Student: The target is the nitrogenase molybdenum-iron cofactor biosynthesis protein NifB/NifX-related protein, from bacteria.

Target sequence: MKIAIPLVHGKLSQHFGHCEEFVLLEIGADNKSIAGKSLHQPPAHEPGVLPRWLGELGADVIIAGGMGRRAQDLFTDNGIKVVVGAAAEAPEKLVTDYLQNTLVVGENYCDH

Starting nanobody, numbered sequentially: QVQLVETGGGLVQPGGSLRLSCTASGFTSTSHKETWYRQAPGKQRELVAVIWLLGNDTNYTDSVRGRFTISRDNTKNMVYLQMNSLKPEDTAVYYCNVNRDGSWGQGTQVTVSS

Predicted complex (target, then binder):
């Protein structure tokens, strides 16, 4: 399992389309621990490009601050679960909390 | 080596129902995601439904939302796709997959025709 997080200054970017990079955290075979980490430069911001690109990198989950419904549907079509409302925290903390089912999320401000 | 077997396809009239089943074996890692895809002739394979086993969440492509239900029987290690209110546009070969495994089964044909 791989979990993608958009980053700015080493923390979750509140807007997934305005990030400096994406981190992919690889989860161990037990689905409980972080086994690896890779950093990726996103392609150009065009409709459907990010979900397809992350799907090709093998992302299974994206943790984001805000995301509109159309973008969420495009991630789903690429087999990526969307977690919205996450705070600007370090990616390892967000993923550890997600795996332990203790990740606290706020409202998705793009949910209109 | 992953082995996938899809069953339950057939010929059905519009508005009918079918239940597809999937058996998967040969994994080296714990399953965390199980997915149904479909491929119509001359079209690309598309995601239909997905179940994430961590948190037991489900999601669907828009064209099947409200008509199809993905589910899992943990005691039998089986994945199902209940398809209701079938339309001619649902005609395709249906495939299951576990995680993002690159191996595919033969699939099961679903044909919706009057």
């Amino acid at each position: 399992m791989k979990i993608a997080i958009p980053l700015v200054h080493g923390k979750l970017s509140q807007h997934f389309g305005h990030c400096e990079e994406f981190v992919l955290l690889e989860i161990g075979a037990d689905n409980k621990s972080i086994a690896g980490k890779s950093l990726h430069q996103p392609p150009a911001h065009e409709p459907g490009v990010l979900p397809r690109w992350l799907g090709e990198l093998g992302a299974d989950v994206i943790i984001a601050g805000g995301m509109g419904r159309r973008a969420q549907d495009l991630f789903t079509d690429n087999g990526i679960k969307v977690v919205v409302g996450a705070a600007a925290e370090a990616p390892e903390k967000l993923v550890t909390d997600y795996l332990q089912n203790t990740l606290v999320v706020g409202e998705n401000y793009c949910d209109h | 080596q992953v082995q996938l077997v899809e069953t339950g396809g057939g010929l059905v009239q519009p508005g009918g129902s079918l239940r597809l089943s999937c058996t998967a074996s040969g994994f080296t890692s714990t399953s965390h995601k199980e997915t149904w895809y479909r491929q119509a002739p001359g079209k690309q394979r598309e995601l239909v439904a997905v179940i994430w086993l961590l948190g037991n969440d489900t999601n669907y492509t828009d064209s099947v939302r409200g008509r199809f239900t993905i589910s899992r029987d943990n005691t039998k290690n089986m994945v199902y796709l209940q398809m209701n209110s079938l339309k001619p546009e649902d005609t395709a070969v249906y495939y299951c997959n576990v995680n993002r495994d690159g191996s595919w089964g033969q699939g099961t044909q679903v044909t919706v025709s009057s």

Tutor: All structures and binding effects here are computed predictions, not measurements.

Student: Does changing the binder's S to L at position 29 and L to M at position 54 improve recognition?

Tutor: No, predicted recognition worsens sharply. Originally, S29 in CDR1 grazes target A29, and L54 in CDR2 rests against target Y98. The variant has no reliable placement, and neither change can be singled out. The starting design remains the baseline.

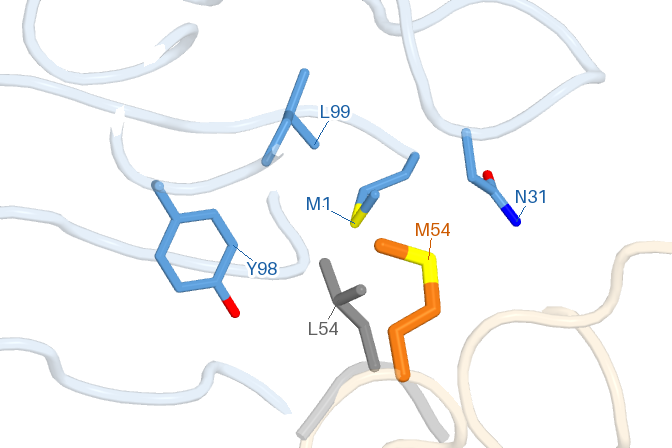
L to M at position 54, overlaid on the baseline pose near target M1 and Y98, with the old side chain gray, the new orange and target residues blue. Here and below, any dashes link polar atoms that lie close in one sampled model; the discussion ignores those that don't recur across predictions.

Student: Explain what D to W at position 57 and R to W at position 100 do to binding.

Tutor: They greatly impair predicted binding. D57 in CDR2 forms a salt bridge with target K81. R100 in CDR3 forms another with target D60, lies against G58, and hydrogen-bonds to the backbone of A59, N78 and G79. Tryptophans supply neither charge, which may explain why the pose becomes uncertain.

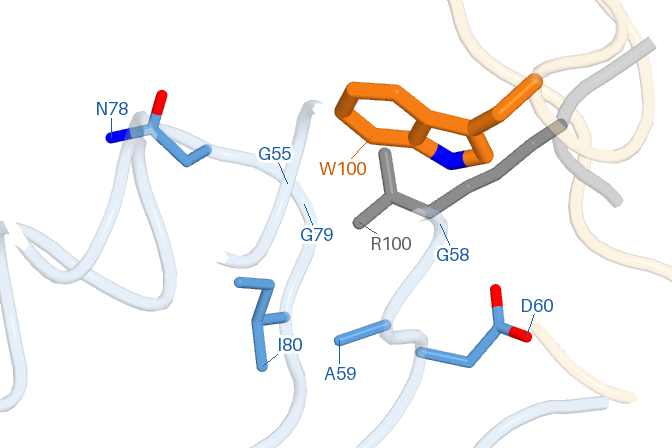
R to W at position 100, near target A59, D60, N78 and G79.

Student: Assume T to S at position 30 is introduced. Does binding drop?

Tutor: No, it's predicted to stay about level, and the baseline stands. T30 in CDR1 hydrogen-bonds to the backbone of target A29, while serine makes no lasting contact. That bond seems dispensable.

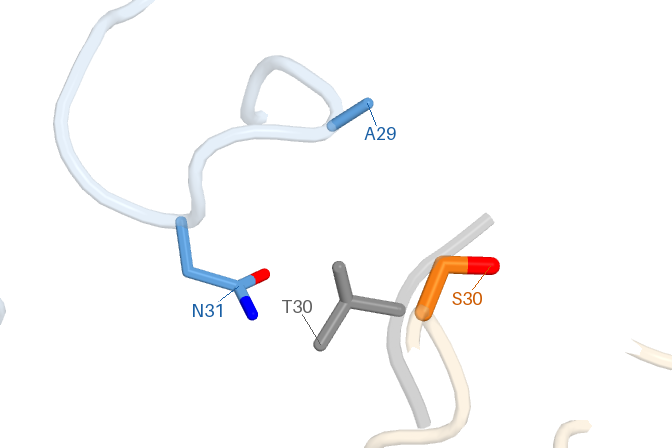
T to S at position 30, near target A29 and N31.

Student: Does D to M at position 57 improve recognition?

Tutor: No, modelled recognition is far worse. Aspartate both lies against target K81 and pairs with its charge. Methionine is neutral, and the variant finds no convincing pose, suggesting that the charge pairing matters.

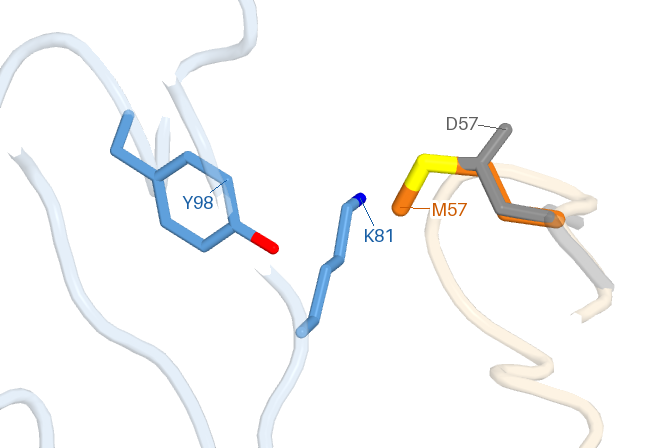
D to M at position 57, overlaid on the baseline pose near target K81 and Y98.

Student: What does S to G at position 31 do to binding?

Tutor: It severely impairs predicted binding, leaving the placement unclear. S31 only brushes target N31, so contacts don't explain this. Glycine might make CDR1 too flexible.

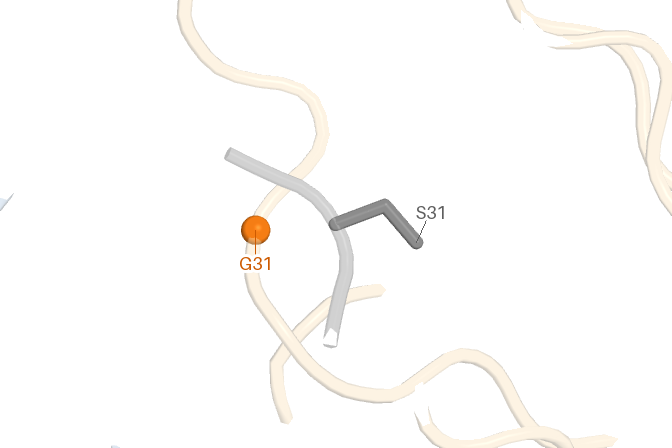
S to G at position 31, with no target residue close enough to draw.

Student: Suppose we change K to N at position 33. Does binding fall?

Tutor: Yes, it's predicted to fall steeply. K33 in CDR1 makes a salt bridge with target D60 and a hydrogen bond to the G79 backbone. The shorter, neutral asparagine manages only a hydrogen bond to D60. Binder R100 also loses its G58 and G79 contacts, so lysine may help organize this whole patch.

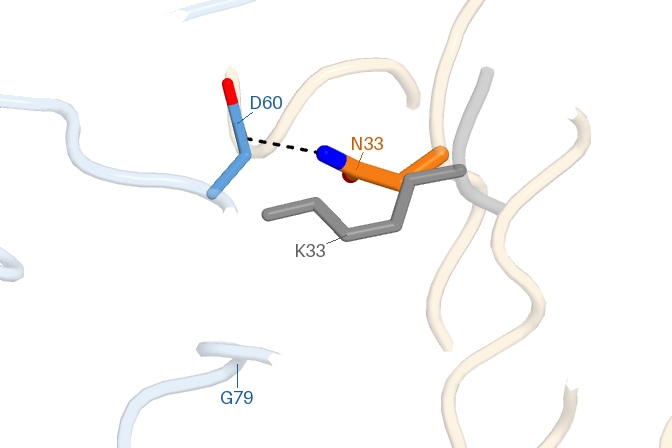
K to N at position 33, near target D60 and G79.

Student: Is recognition better with D to R at position 57?

Tutor: No, it's computed to be much worse, with no dependable pose. A positive side chain replaces the negative partner of target K81, plausibly turning attraction into repulsion.

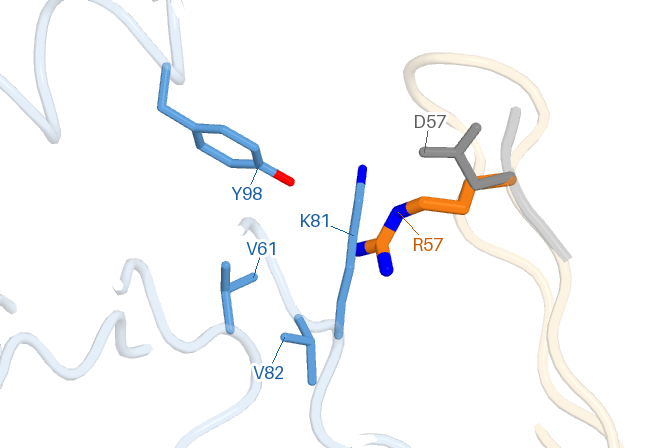
D to R at position 57, overlaid on the baseline pose near target K81 and V82.

Student: Explain the effect of D to L at position 57.

Tutor: It strongly impairs predicted binding, and the placement is again unresolved. Leucine is close to aspartate in size but cannot form the salt bridge to target K81, so filling the space appears insufficient.

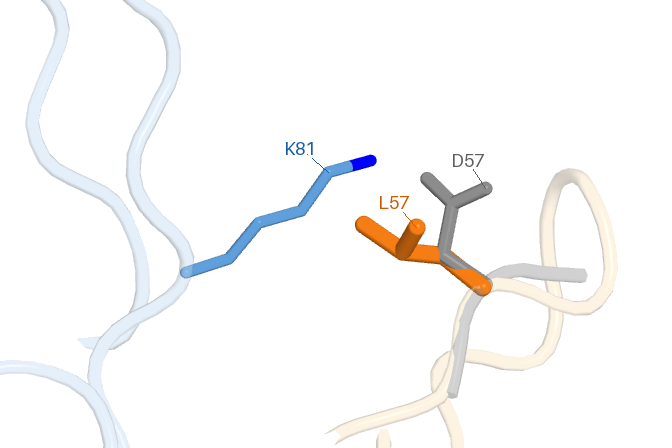
D to L at position 57, overlaid on the baseline pose near target K81.

Student: Assume S to Q at position 31 and N to T at position 59. Does binding drop?

Tutor: Yes, it's predicted to drop. Glutamine skims target N31 much as serine does. In CDR2, threonine keeps N59's close contact with target T76 but loses the hydrogen bond, perhaps for lack of reach. That could contribute, though the changes aren't separated.

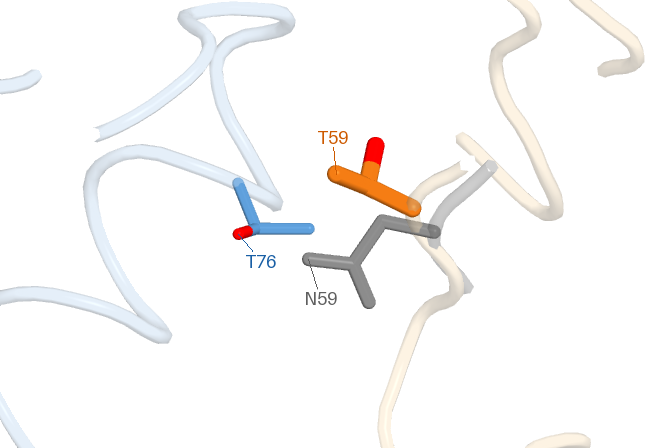
N to T at position 59, near target T76.

Student: Do H to Y at position 32 and E to M at position 34 improve recognition?

Tutor: No, predicted recognition deteriorates badly. In the baseline's CDR1, H32 sits against target M1 and D60, while E34 has no persistent target contact. The variant lacks a trustworthy pose, and either change could be responsible.

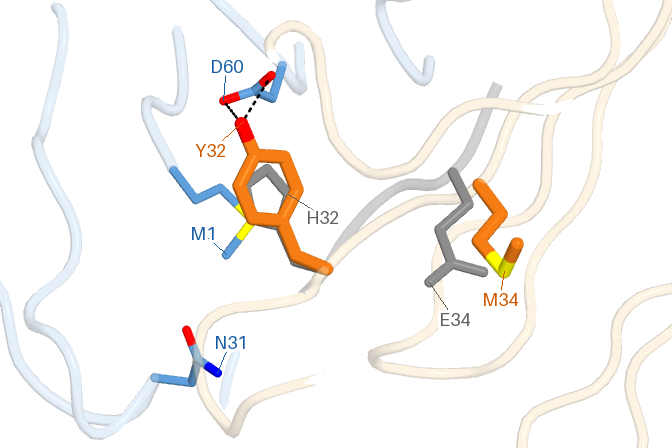
H to Y at position 32 and E to M at position 34, near target M1, N31 and D60.

Student: Explain what G to D at position 55 does to binding.

Tutor: It enhances predicted binding. The glycine in CDR2 makes no stable contact, whereas aspartate forms a salt bridge with target K81. That lysine now has two acidic partners, D55 and D57, which probably accounts for the gain. This variant becomes the baseline.

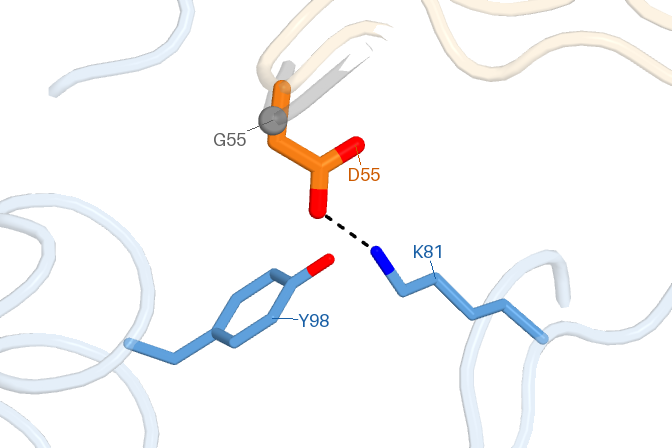
G to D at position 55, near target K81 and Y98.

Student: If we now change D to Y at position 57, does binding fall?

Tutor: Yes, it's expected to fall. Tyrosine leans against target K81 but gives up the salt bridge. Even with binder D55 present, a ring seems a poor substitute for the charge.

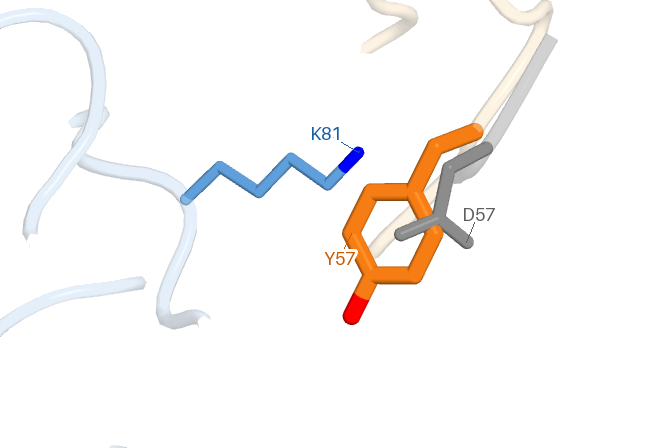
D to Y at position 57, near target K81.

Student: Does L to M at position 53 improve recognition?

Tutor: No, modelled recognition worsens. Neither side chain at this CDR2 position engages the target consistently. Binder T30 loses its bond to target A29, but that looks dispensable, so contacts offer little explanation.

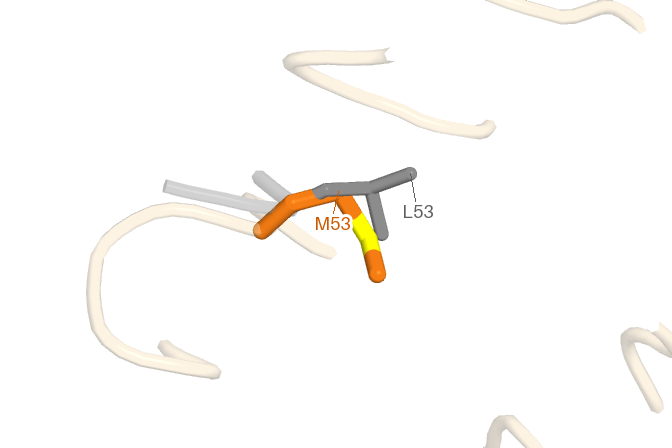
L to M at position 53, with no target residue close enough to draw.

Student: What does T to S at position 30 do on this baseline?

Tutor: It leaves predicted binding essentially unchanged, so the baseline keeps threonine. Serine rests against target A29 instead of hydrogen-bonding to its backbone. Either small side chain seems acceptable.

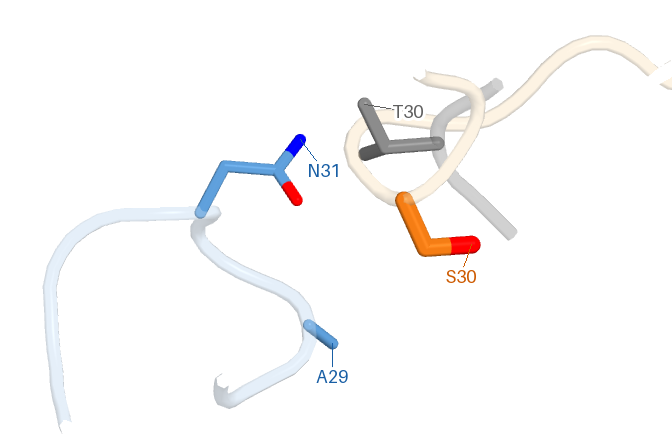
T to S at position 30, beside target A29 and N31.

Student: Assume K to L at position 33 and R to K at position 100. Does binding drop?

Tutor: Yes, a large drop is predicted. Leucine hardly reaches target D60 and G79, losing K33's salt bridge and hydrogen bond. K100 keeps the bonds to D60 and A59, but loses the G58 contact and arginine's backbone bonds to N78 and G79. Elsewhere, binder L47 gains contact with target D77, and binder T30 loses its bond. The thinner network around D60 is a likely cause, with each change's share unknown.

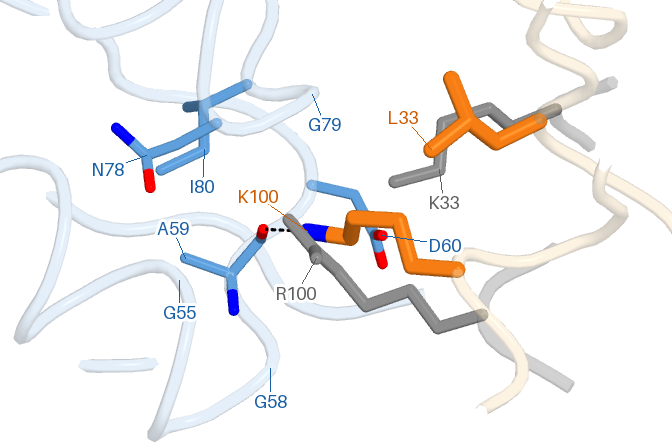
K to L at position 33 and R to K at position 100, near target A59, D60, N78 and G79.

Student: Does R to Y at position 100 give better recognition?

Tutor: No, predicted recognition is far poorer. Tyrosine holds none of arginine's contacts, and binder T30's bond also disappears. Arginine's positive tip can pair with target D60 while donating hydrogen bonds to several backbone carbonyls, which tyrosine cannot reproduce.

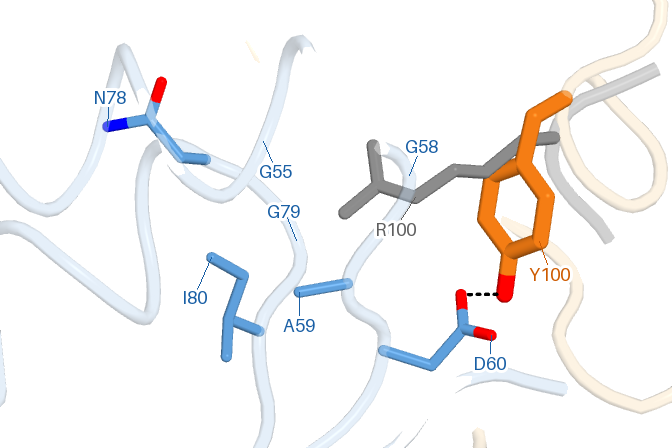
R to Y at position 100, near target A59, D60, N78 and G79.

Student: Explain what T to S at position 30 and H to Y at position 32 do together.

Tutor: They enhance predicted binding, and both enter the baseline. S30 retains the backbone bond to target A29. Y32 keeps histidine's contacts with target M1 and D60 and adds a hydrogen bond to D60, although binder W52 loses contact with target I80. Since serine alone is neutral, the added bond is a plausible explanation, but tyrosine isn't tested alone, so the gain belongs to the pair.

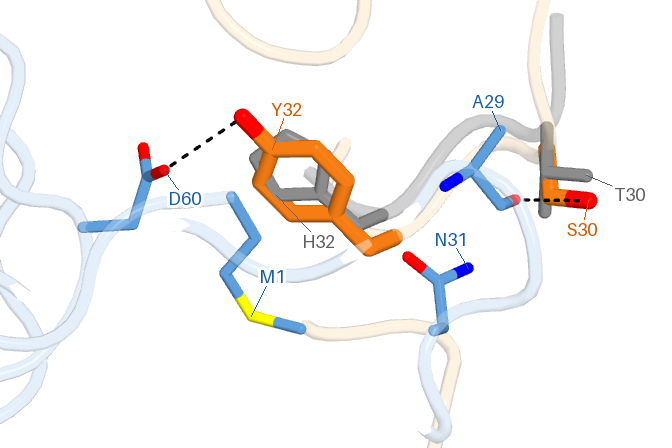
T to S at position 30 and H to Y at position 32, near target M1, A29 and D60.

Student: With those in place, suppose we change D to R at position 57. Does binding drop?

Tutor: Yes, it's predicted to drop sharply. Arginine lies along target K81 and hydrogen-bonds to the V82 backbone, but replaces the salt bridge with two neighboring positive charges. The new bond apparently cannot compensate.

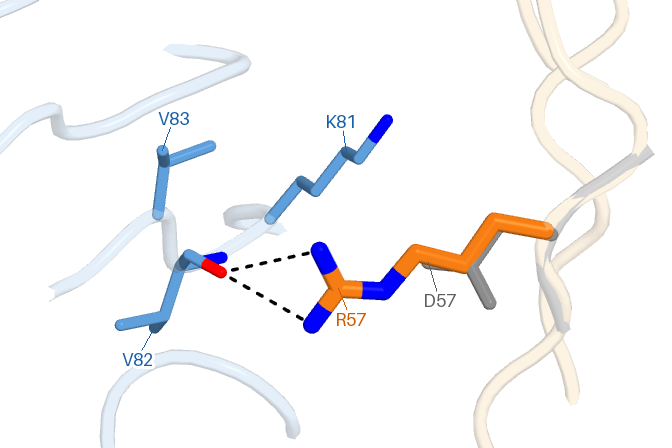
D to R at position 57, near target K81, V82 and V83.

Student: Do D to W at position 55 and R to M at position 100 improve recognition?

Tutor: No, computed recognition worsens. W55 spreads across target M1, V61, K81 and Y98, and binder W52 regains target I80. However, the salt bridge from position 55 is gone, and M100 merely rests against target G79, without arginine's polar bonds. The added nonpolar contact seems not to repay those combined losses.

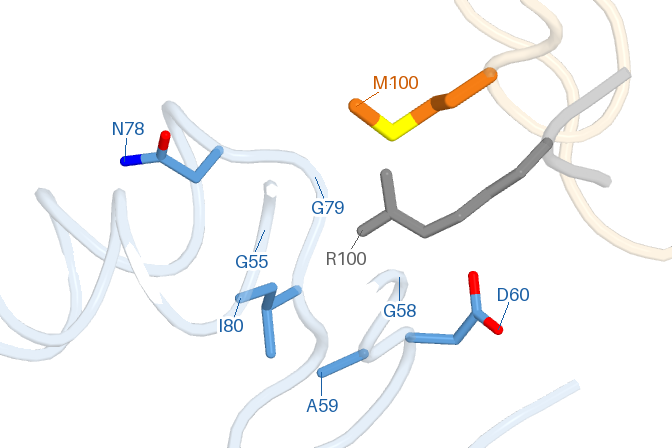
R to M at position 100, near target A59, D60, N78 and G79.

Student: Which design is best overall?

Tutor: The one carrying G to D at position 55, T to S at position 30 and H to Y at position 32. Its predicted binding is far better than the starting design's, and its modelled interface is confident.

Final sequence: QVQLVETGGGLVQPGGSLRLSCTASGFTSSSYKETWYRQAPGKQRELVAVIWLLDNDTNYTDSVRGRFTISRDNTKNMVYLQMNSLKPEDTAVYYCNVNRDGSWGQGTQVTVSS

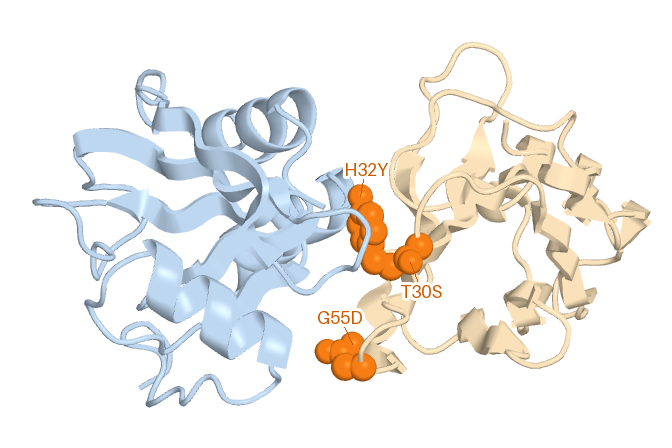
The final complex, with the target pale blue, the binder pale orange and the changed side chains as orange spheres.

Student: What does this target want from a binder?

Tutor: The predictions favor complementary charges at two sites. Target D60 and the nearby loop backbone suit long, positive hydrogen-bond donors, the binder's K33 and R100, with Y32 alongside. Target K81 suits aspartates at binder positions 55 and 57, with W52 lying against both K81 and D60.

Around these, the favored design has serine at position 30, where threonine may also serve, and N59 hydrogen-bonding to target T76. Its framework L47 and T61 meet target D77, and R65 pairs with target D73. Binder D62 and R65 also lie near like charges, target D73 and R69 respectively, though no variant probes these framework contacts.

The predictions argue against a positive or hydrophobic residue at position 57, losing the charge at 33 or 100, glycine at 31, methionine at 53, and trading salt bridges for bulk.